# Shaping a nanobody against a phosphotransferase system protein

The starting design was a 125-residue nanobody set against a phosphotransferase system protein from Eubacteriales, possibly a single domain of it. Every structure and binding outcome here was computed, and none was measured.

Target sequence: MKKEIIKVELKNGLEATPAAMLVQVASTYDSKIYLQSEDGTVKVNAKSIMGMMSMGLLAGENVVVTAEGNDENAAVEGIAQYLSGKDPVK

Starting nanobody: QVQLVESGGGLVQAGGSLRLACIASGRTSGIAATAWFRQAPGKEREFVAAIIVSNGRLYYGESVKGRFTISRDNAKNTVYLQMNRLKPEDTAVYFCAALVLIPDSSGGYEGIEFWGQGTQVTVSS

Structure prediction before any mutation:
């Protein structure tokens, strides 16, 4: 299992379009991927657009990313790159 | 758990309107978001619209923005999709889905998706 705390650096936070793109990124990996609020109270599937939109993450907020599977390290890295404002290709 | 029932589908002429309803029952107090998806024959399921309970934010797919409106009636546990200026391309089975916060063993909540069975919308030219 790979677990990282990632700061959301997207200018407008995780709005509908960034949320849909994050789901696309997460879906390229075989791992089970969850995003969890920093206080640990809410956990949602990173491959769920309703989950991503309901988190309501704003720029500057932290989120806990957890991945479990054969590609768990790559999955966390890809999610982190996207949340840092980079557009992961591939 | 949560059960979702869609209603309001049917046959309508191009340019017409329909209003879909998604009625939730069961443990509805945990609903964090409600959304509409659609699936046309031979196509993948497409996101249509969503409403977030905690902040009231609305989201729309690009193909329906400006024509469809999602709304929620808290008193009835019902979410509506008003579909205006319908096109033949809007023909699909429309599904309601809800994200429900379920207590987990760690003292927090996990968001779990529940889905309705769908309602057919057919737009004739």
């Amino acid at each position: 299992m790979k677990k990282e705390i990632i700061k959301v650096e997207l200018k407008n936070g995780l709005e509908a379009t960034p949320a849909a793109m994050l789901v696309q990124v997460a879906s390229t990996y075989d791992s089970k991927i969850y995003l969890q609020s920093e206080d640990g109270t809410v956990k949602v599937n990173a491959k769920s657009i309703m989950g991503m939109m309901s988190m309501g993450l704003l720029a500057g907020e932290n989120v806990v990313v957890t991945a479990e599977g054969n590609d768990e390290n790559a999955a966390v890295e890809g999610i982190a790159q996207y949340l840092s404002g980079k557009d992961p290709v591939k | 758990q949560v059960q979702l029932v869609e209603s309001g589908g049917g046959l309508v002429q191009a340019g017409g309107s329909l209003r879909l309803a998604c009625i939730a029952s069961g443990r509805t107090s945990g609903i964090a978001a409600t959304a509409w998806f659609r699936q046309a024959p031979g196509k993948e399921r497409e996101f249509v619209a969503a409403i977030i309970v905690s902040n009231g934010r609305l989201y729309y797919g690009e193909s329906v923005k400006g024509r469809f409106t999602i709304s929620r009636d808290n008193a009835k546990n019902t979410v509506y999709l008003q579909m205006n200026r319908l096109k033949p391309e809007d023909t699909a089975v429309y599904f309601c889905a809800a994200l429900v916060l379920i207590p987990d063993s760690s003292g927090g909540y996990e968001g779990i998706e529940f889905w309705g069975q769908g309602t057919q919308v057919t737009v004739s030219s």

Numbering runs sequentially along each chain, not by an antibody scheme. The nanobody cupped a target helix, with its A35, F37, F47, A50, I52, Y59, A97 and L99 gathered around target I49, M50 and M53. In CDR3, Y109 and G111 made backbone hydrogen bonds along a target strand at K43, while E113 hydrogen-bonded to target S48.

Each mutant was built on the incumbent, the best design so far, and compared with it. Mutations always refer to the nanobody, and target residues are labelled as such.

## 1. E113→R

E113, in CDR3, hydrogen-bonded to target S48 and lay against target M50. The predicted effect of E113→R on binding was strongly negative. No reliable complex emerged, and the mutation was dropped. Glutamate accepts hydrogen bonds, whereas the longer, positive arginine donates them, so it probably could not take over the bond to the serine.

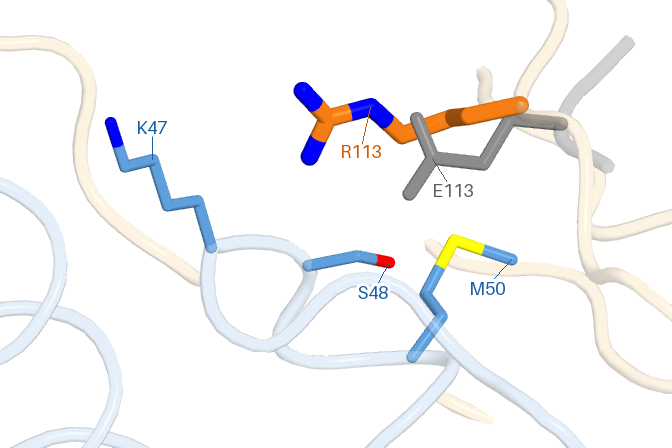
E113→R near target K47, S48 and M50, with the old side chain gray, the new one orange and target residues blue. Only one of the repeated predictions is pictured each time, with dashes for its possible hydrogen bonds; only those that persist from model to model count as bonds in the text.

## 2. E110→Y and E113→D

E110 rested on target K43, and E113 held target S48. The binder was changed by E110→Y and E113→D, and what followed was severe impairment of predicted binding. Its placement became uncertain. Aspartate keeps the charge but is one carbon shorter and may have fallen short of the serine, though the tyrosine could also have been responsible.

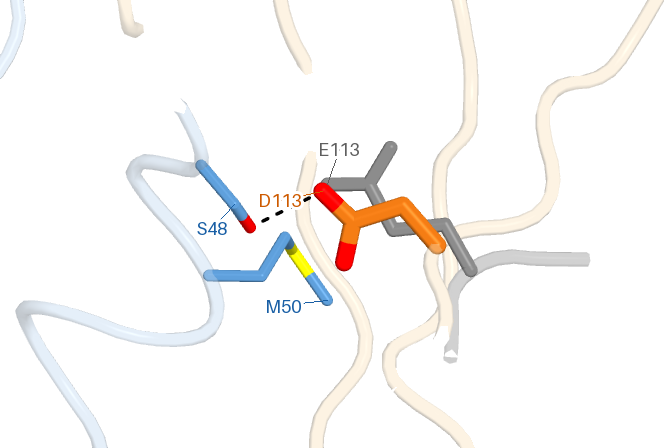
E113→D beside target S48 and M50.

## 3. G108→Y and Y109→K

In CDR3, G108 grazed target T41, and Y109 paired its backbone with target T41 and K43. Introducing G108→Y and Y109→K left predicted binding essentially intact, so the incumbent stayed. K109 kept the same hydrogen bonds, as suits a contact made through the main chain. Y108 settled against target G40, T41 and K43, but the pair brought no net benefit.

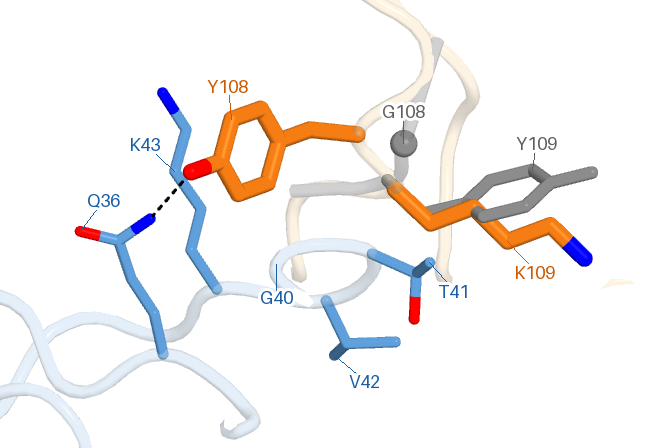
G108→Y and Y109→K near target G40, T41, V42 and K43.

## 4. E110→L

E110 leaned on target K43. The E110→L mutant came out at about parity in predicted affinity and was not kept. Leucine retained that contact and added target Y34. Lysine has a long hydrocarbon stem, and nonpolar contact there could apparently stand in for the acid.

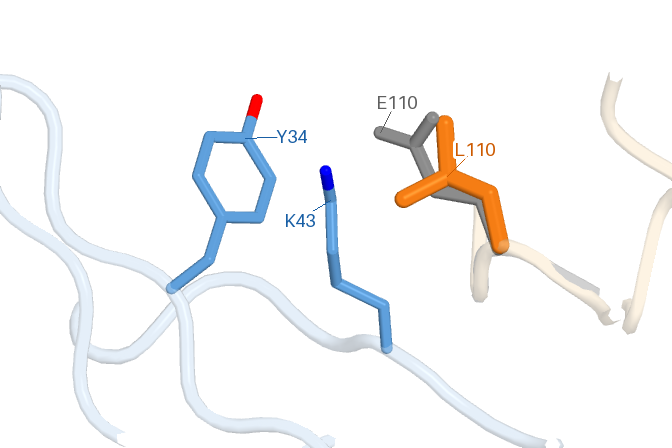
E110→L with target Y34 and K43.

## 5. Y59→S and A97→L

Y59, in CDR2, covered target E15, A16 and M53, while A97, at the base of CDR3, touched target M50. Introducing Y59→S and A97→L gave a steep decline in predicted binding, with no dependable docking. Serine may have left a gap, or leucine may have crowded the methionine; the pair could not distinguish these explanations.

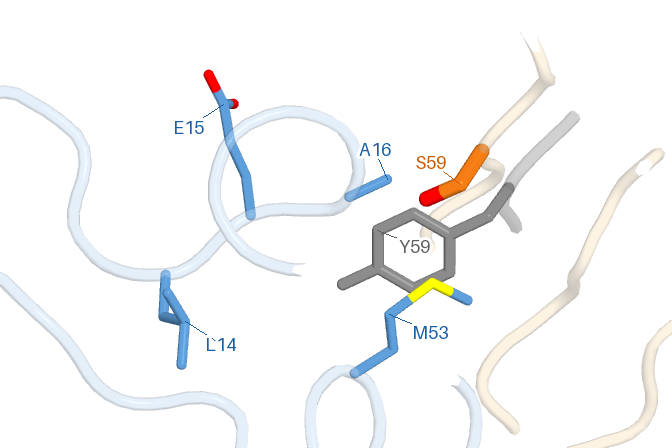
Y59→S facing target L14, E15, A16 and M53.

## 6. A35→F and L99→K

A35 in CDR1 and L99 in CDR3 both met target M50, and L99 also touched target G51. When the mutant with A35→F and L99→K was examined, the result was a large predicted loss relative to the incumbent. No trustworthy arrangement was found. A bulky ring and a charge both seem poorly suited to a snug, nonpolar pocket.

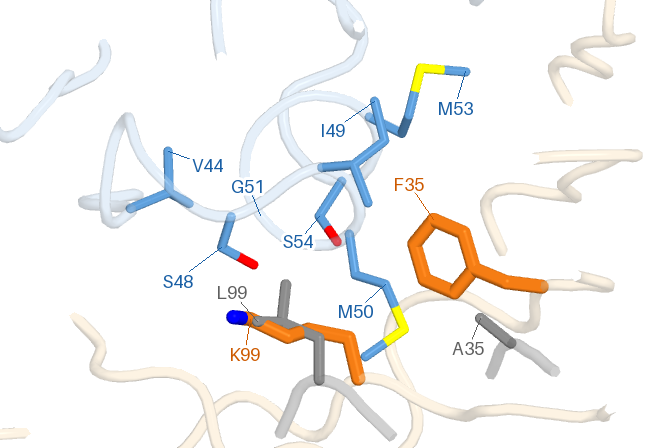
A35→F and L99→K around target I49, M50, G51 and M53.

## 7. G111→S

G111 formed a backbone hydrogen bond with target K43. The computed effect of G111→S on binding was sharply negative, and the complex could no longer be placed with confidence. Even a backbone contact can depend on residue identity: this spot probably needed either glycine's unusual backbone angles or the room left by its missing side chain.

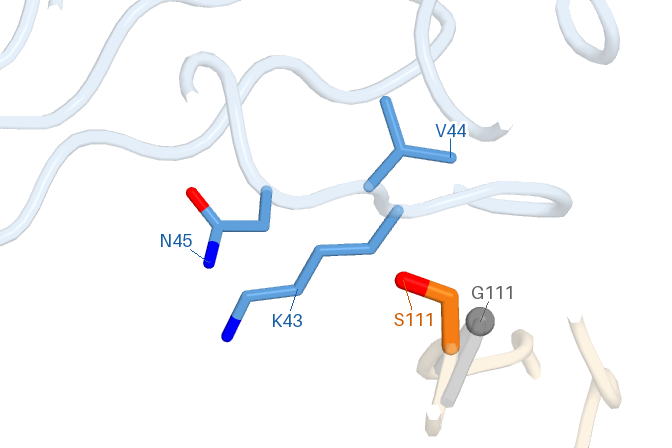
G111→S alongside target K43, V44 and N45.

## 8. Y59→F and E110→R

Y59 lay over target E15, A16 and M53, and E110 over target K43. The binder received Y59→F and E110→R, and heavy impairment of modelled binding followed. Its position was left unresolved. Arginine beside the target lysine could have been repelled, although loss of the tyrosine hydroxyl was not excluded as a cause.

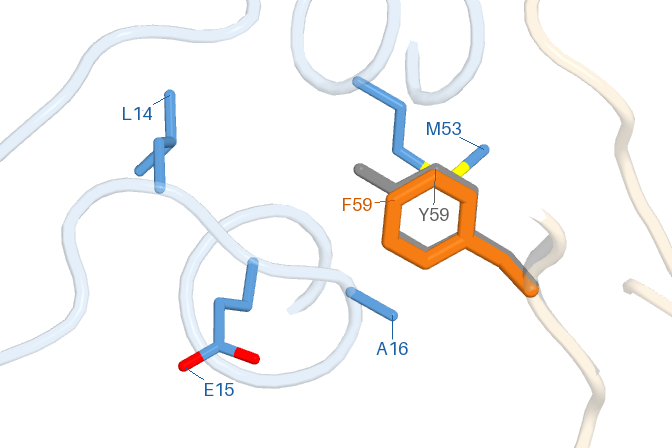
Y59→F, laid onto the earlier design's pose, with target L14, E15, A16 and M53.

## 9. A35→V and L99→V

A35 and L99 flanked target M50. Introducing A35→V and L99→V greatly lowered predicted binding and left no convincing complex. Both positions remained nonpolar, so shape was the likelier problem. Valine branches close to the backbone, making it wider than alanine and shorter than leucine, and either change could have spoiled the fit.

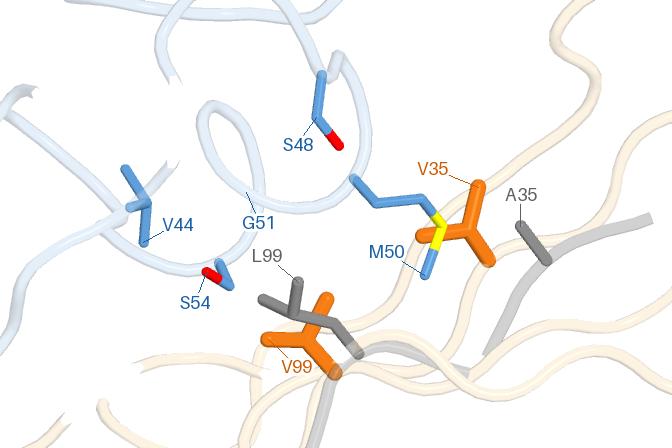
A35→V and L99→V near target S48, M50, G51 and S54.

## 10. Y59→V

Y59 spanned target E15, A16 and M53. The Y59→V mutant showed a loss in predicted affinity, and its binding mode was uncertain. Because this mutation came alone, the cost belonged to position 59. Valine was probably too short to bridge the target residues that tyrosine reached.

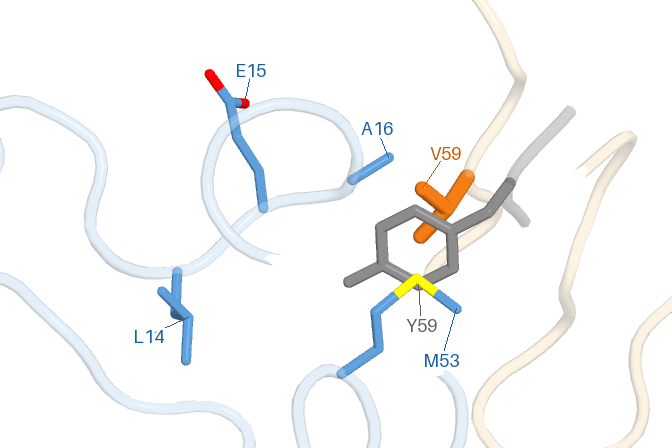
Y59→V opposite target L14, E15, A16 and M53.

## 11. T34→S and N55→K

Neither T34 in CDR1 nor N55 in CDR2 had a steady contact with the target. Introducing T34→S and N55→K gave an improvement in predicted binding, and this mutant became the incumbent.

S34 brushed target M50, and K55 lay against target G56. Elsewhere, A33 and L99 gained contact with target S54, and R57 with target L58, while Y59 lost its hold on target A16 and M53. The lysine may have suited the nearby target E61, but neither mutation could be credited alone.

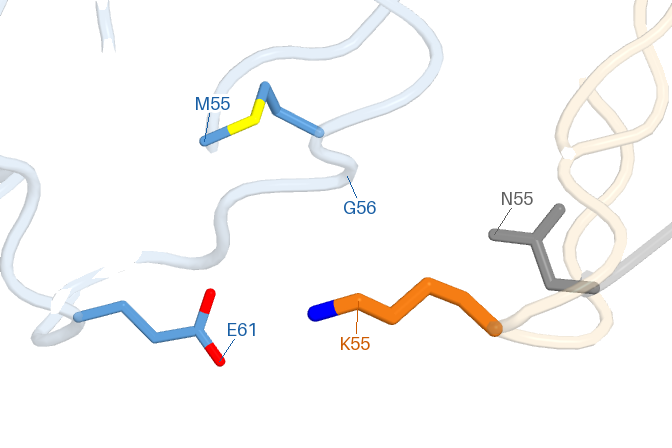
N55→K near target M55, G56 and E61.

## 12. Y59→R and A98→N

Y59 now rested on target E15, and A98 in CDR3 skimmed target M50. Binding was examined for the mutant with Y59→R and A98→N, and the prediction was a loss relative to the incumbent. R59 only grazed target E15, A16 and M53, and N98 stayed marginal. E110 gained a hydrogen bond to target Y34, but looser packing at position 59 may have outweighed it.

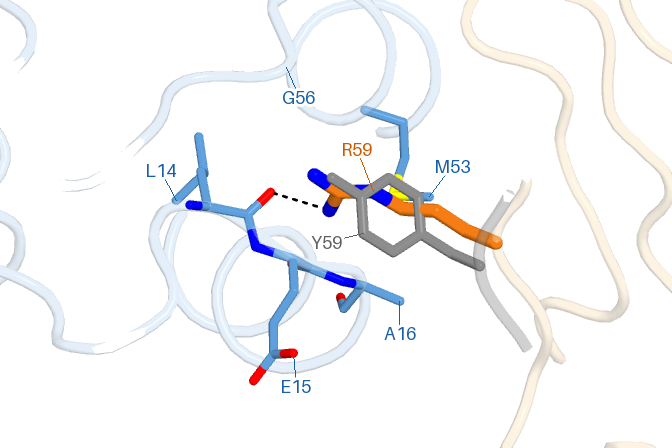
Y59→R with target E15, A16 and M53.

## 13. I52→V and L101→R

I52 in CDR2 touched target M53 and S54, and L101 in CDR3 touched target V42. The predicted effect of I52→V with L101→R was negative. Both new residues kept those partners, while surrounding contacts shifted: A33 left target S54, for instance, and Y59 regained target A16. The contacts did not clearly explain the loss.

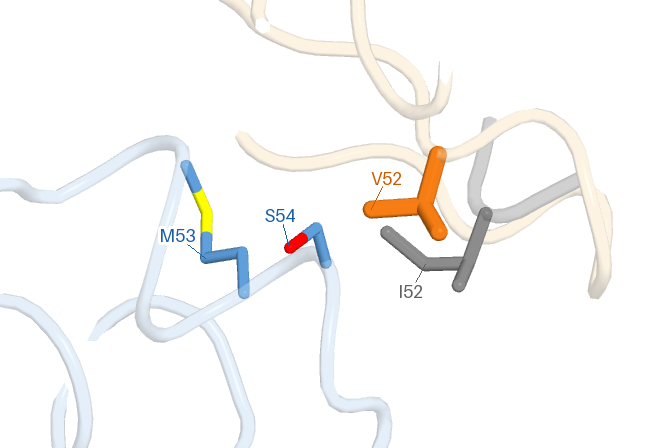
I52→V against target M53 and S54.

## 14. A33→G

A33, in CDR1, sat against target S54. The binder was changed by A33→G, and what followed was enhanced predicted binding, making this the new incumbent.

G33 made only glancing contact with target M50 and S54. However, K55 gained a hydrogen bond to the backbone of target G56, and E113 gained one to that of target I49, although F37 lost contact with target M50. Removing a methyl group perhaps let the neighbouring loops settle more favorably.

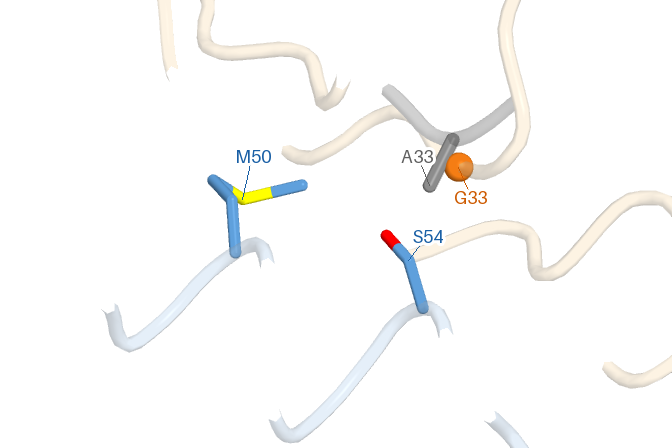
A33→G near target M50 and S54.

## 15. S54→Y and G108→Y

The nanobody's S54, in CDR2, lightly touched target S54 and M55, and G108 grazed target T41. Introducing S54→Y and G108→Y drastically lowered predicted binding, leaving no well-defined complex. Y108 had been tolerated in mutant 3, which cast suspicion on the ring at position 54, though the background and accompanying mutation differed.

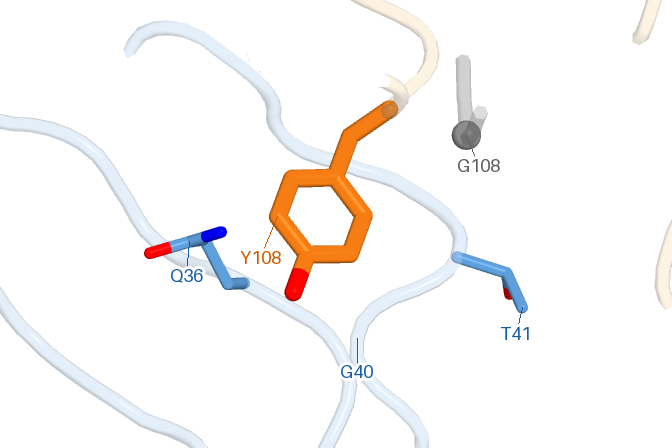
G108→Y near target Q36, G40 and T41.

## 16. L101→Q

L101 made a nonpolar contact with target V42. The L101→Q mutant showed a large loss in predicted affinity and could not be docked reliably. A polar amide probably made a poor partner for valine. Arginine had kept this contact in mutant 13, perhaps through its longer hydrocarbon stem.

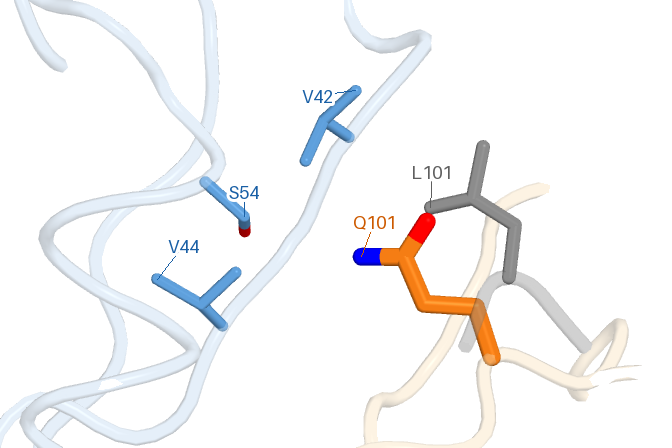
L101→Q with target V42, V44 and S54.

## 17. S34→Y and S54→R

The nanobody's S34 brushed target M50, and its S54 brushed target S54 and M55. Introducing S34→Y and S54→R gave a steep decline in modelled binding, with no settled orientation. A large ring between G33 and A35 might have distorted the pocket, but this mutant alone could not assign the blame.

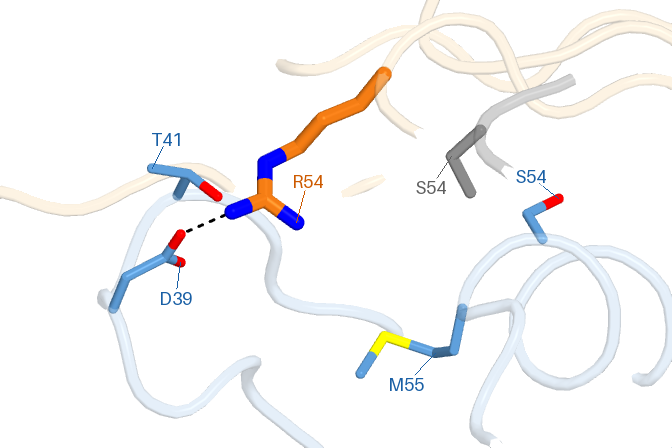
S54→R near target D39, T41, S54 and M55.

## 18. K55→N and E113→D

K55 hydrogen-bonded to the backbone of target M55 and G56 and formed a salt bridge with target E61. E113 bonded to target S48 and the backbone of target I49 and M50. Examining the mutant with K55→N and E113→D gave a large predicted loss against the incumbent. No credible complex remained. Both side chains became shorter, and one lost its charge, plausibly weakening two polar anchors at once.

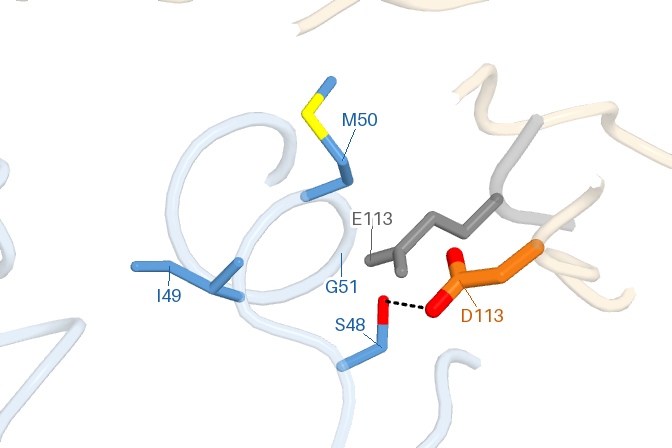
E113→D beside target S48, I49, M50 and G51.

## 19. S54→R and Y59→M

The nanobody's S54 made slight contact with target S54 and M55, and Y59 rested on target E15. The predicted effect of S54→R with Y59→M was positive, and this mutant became the incumbent.

R54 took over from K55 the hydrogen bond to the backbone of target G56 and the salt bridge with target E61. Flexible M59 reached target E15, A16 and M53, and R57 gained a hydrogen bond to the backbone of target N12. Either mutation could have driven the gain. R54 being accommodated here suggested that the tyrosine was the trouble in mutant 17.

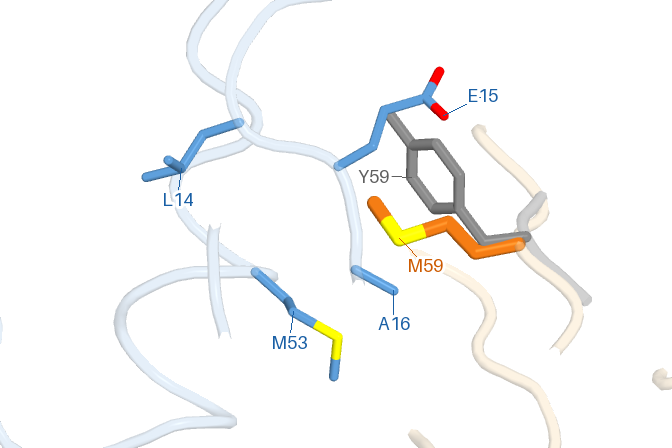
Y59→M against target L14, E15, A16 and M53.

## The resulting design

Mutant 19 was the best overall, carrying A33→G, T34→S, S54→R, N55→K and Y59→M. Its interface was modelled with confidence, and its predicted binding was far better than the starting design's.

Final nanobody: QVQLVESGGGLVQAGGSLRLACIASGRTSGIAGSAWFRQAPGKEREFVAAIIVRKGRLMYGESVKGRFTISRDNAKNTVYLQMNRLKPEDTAVYFCAALVLIPDSSGGYEGIEFWGQGTQVTVSS

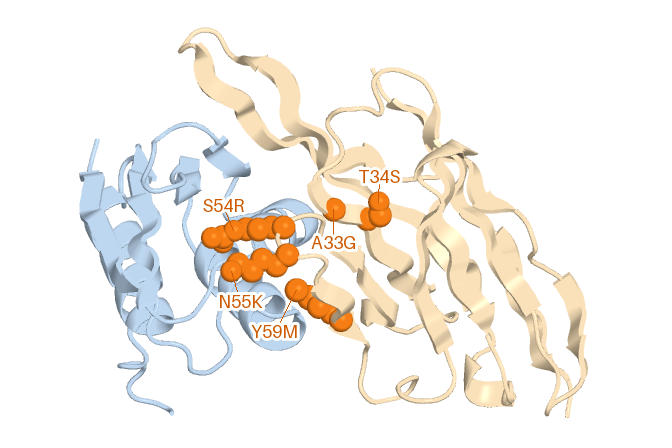
The whole final complex, with the target pale blue, the nanobody pale orange and side chains that differ from the start as orange spheres.

## What this target wants

The predictions favored a close-fitting nonpolar cradle for target I49, M50 and M53: small A35, A50 and A97, aromatic F37 and F47, and aliphatic I52 and L99. They also favored leucine at 101 against target V42, and small residues at 33 and 34. At 59, tyrosine or methionine could span target E15, A16 and M53, whereas short valine fared worse.

Around this core, the favored designs kept glutamate at 113 for target S48 and the adjoining backbone, glycine at 111 for pairing with target K43, and a long, positive side chain at 54 or 55 for target G56 and E61. Positions 108 to 110 tolerated some changes without predicted gain.

The clearest things to avoid were arginine at 113, serine at 111 and glutamine at 101. On the weaker evidence of paired mutations, the predictions also disfavored shortening E113, adding bulk or charge around target M50, and placing arginine at 110 beside target K43.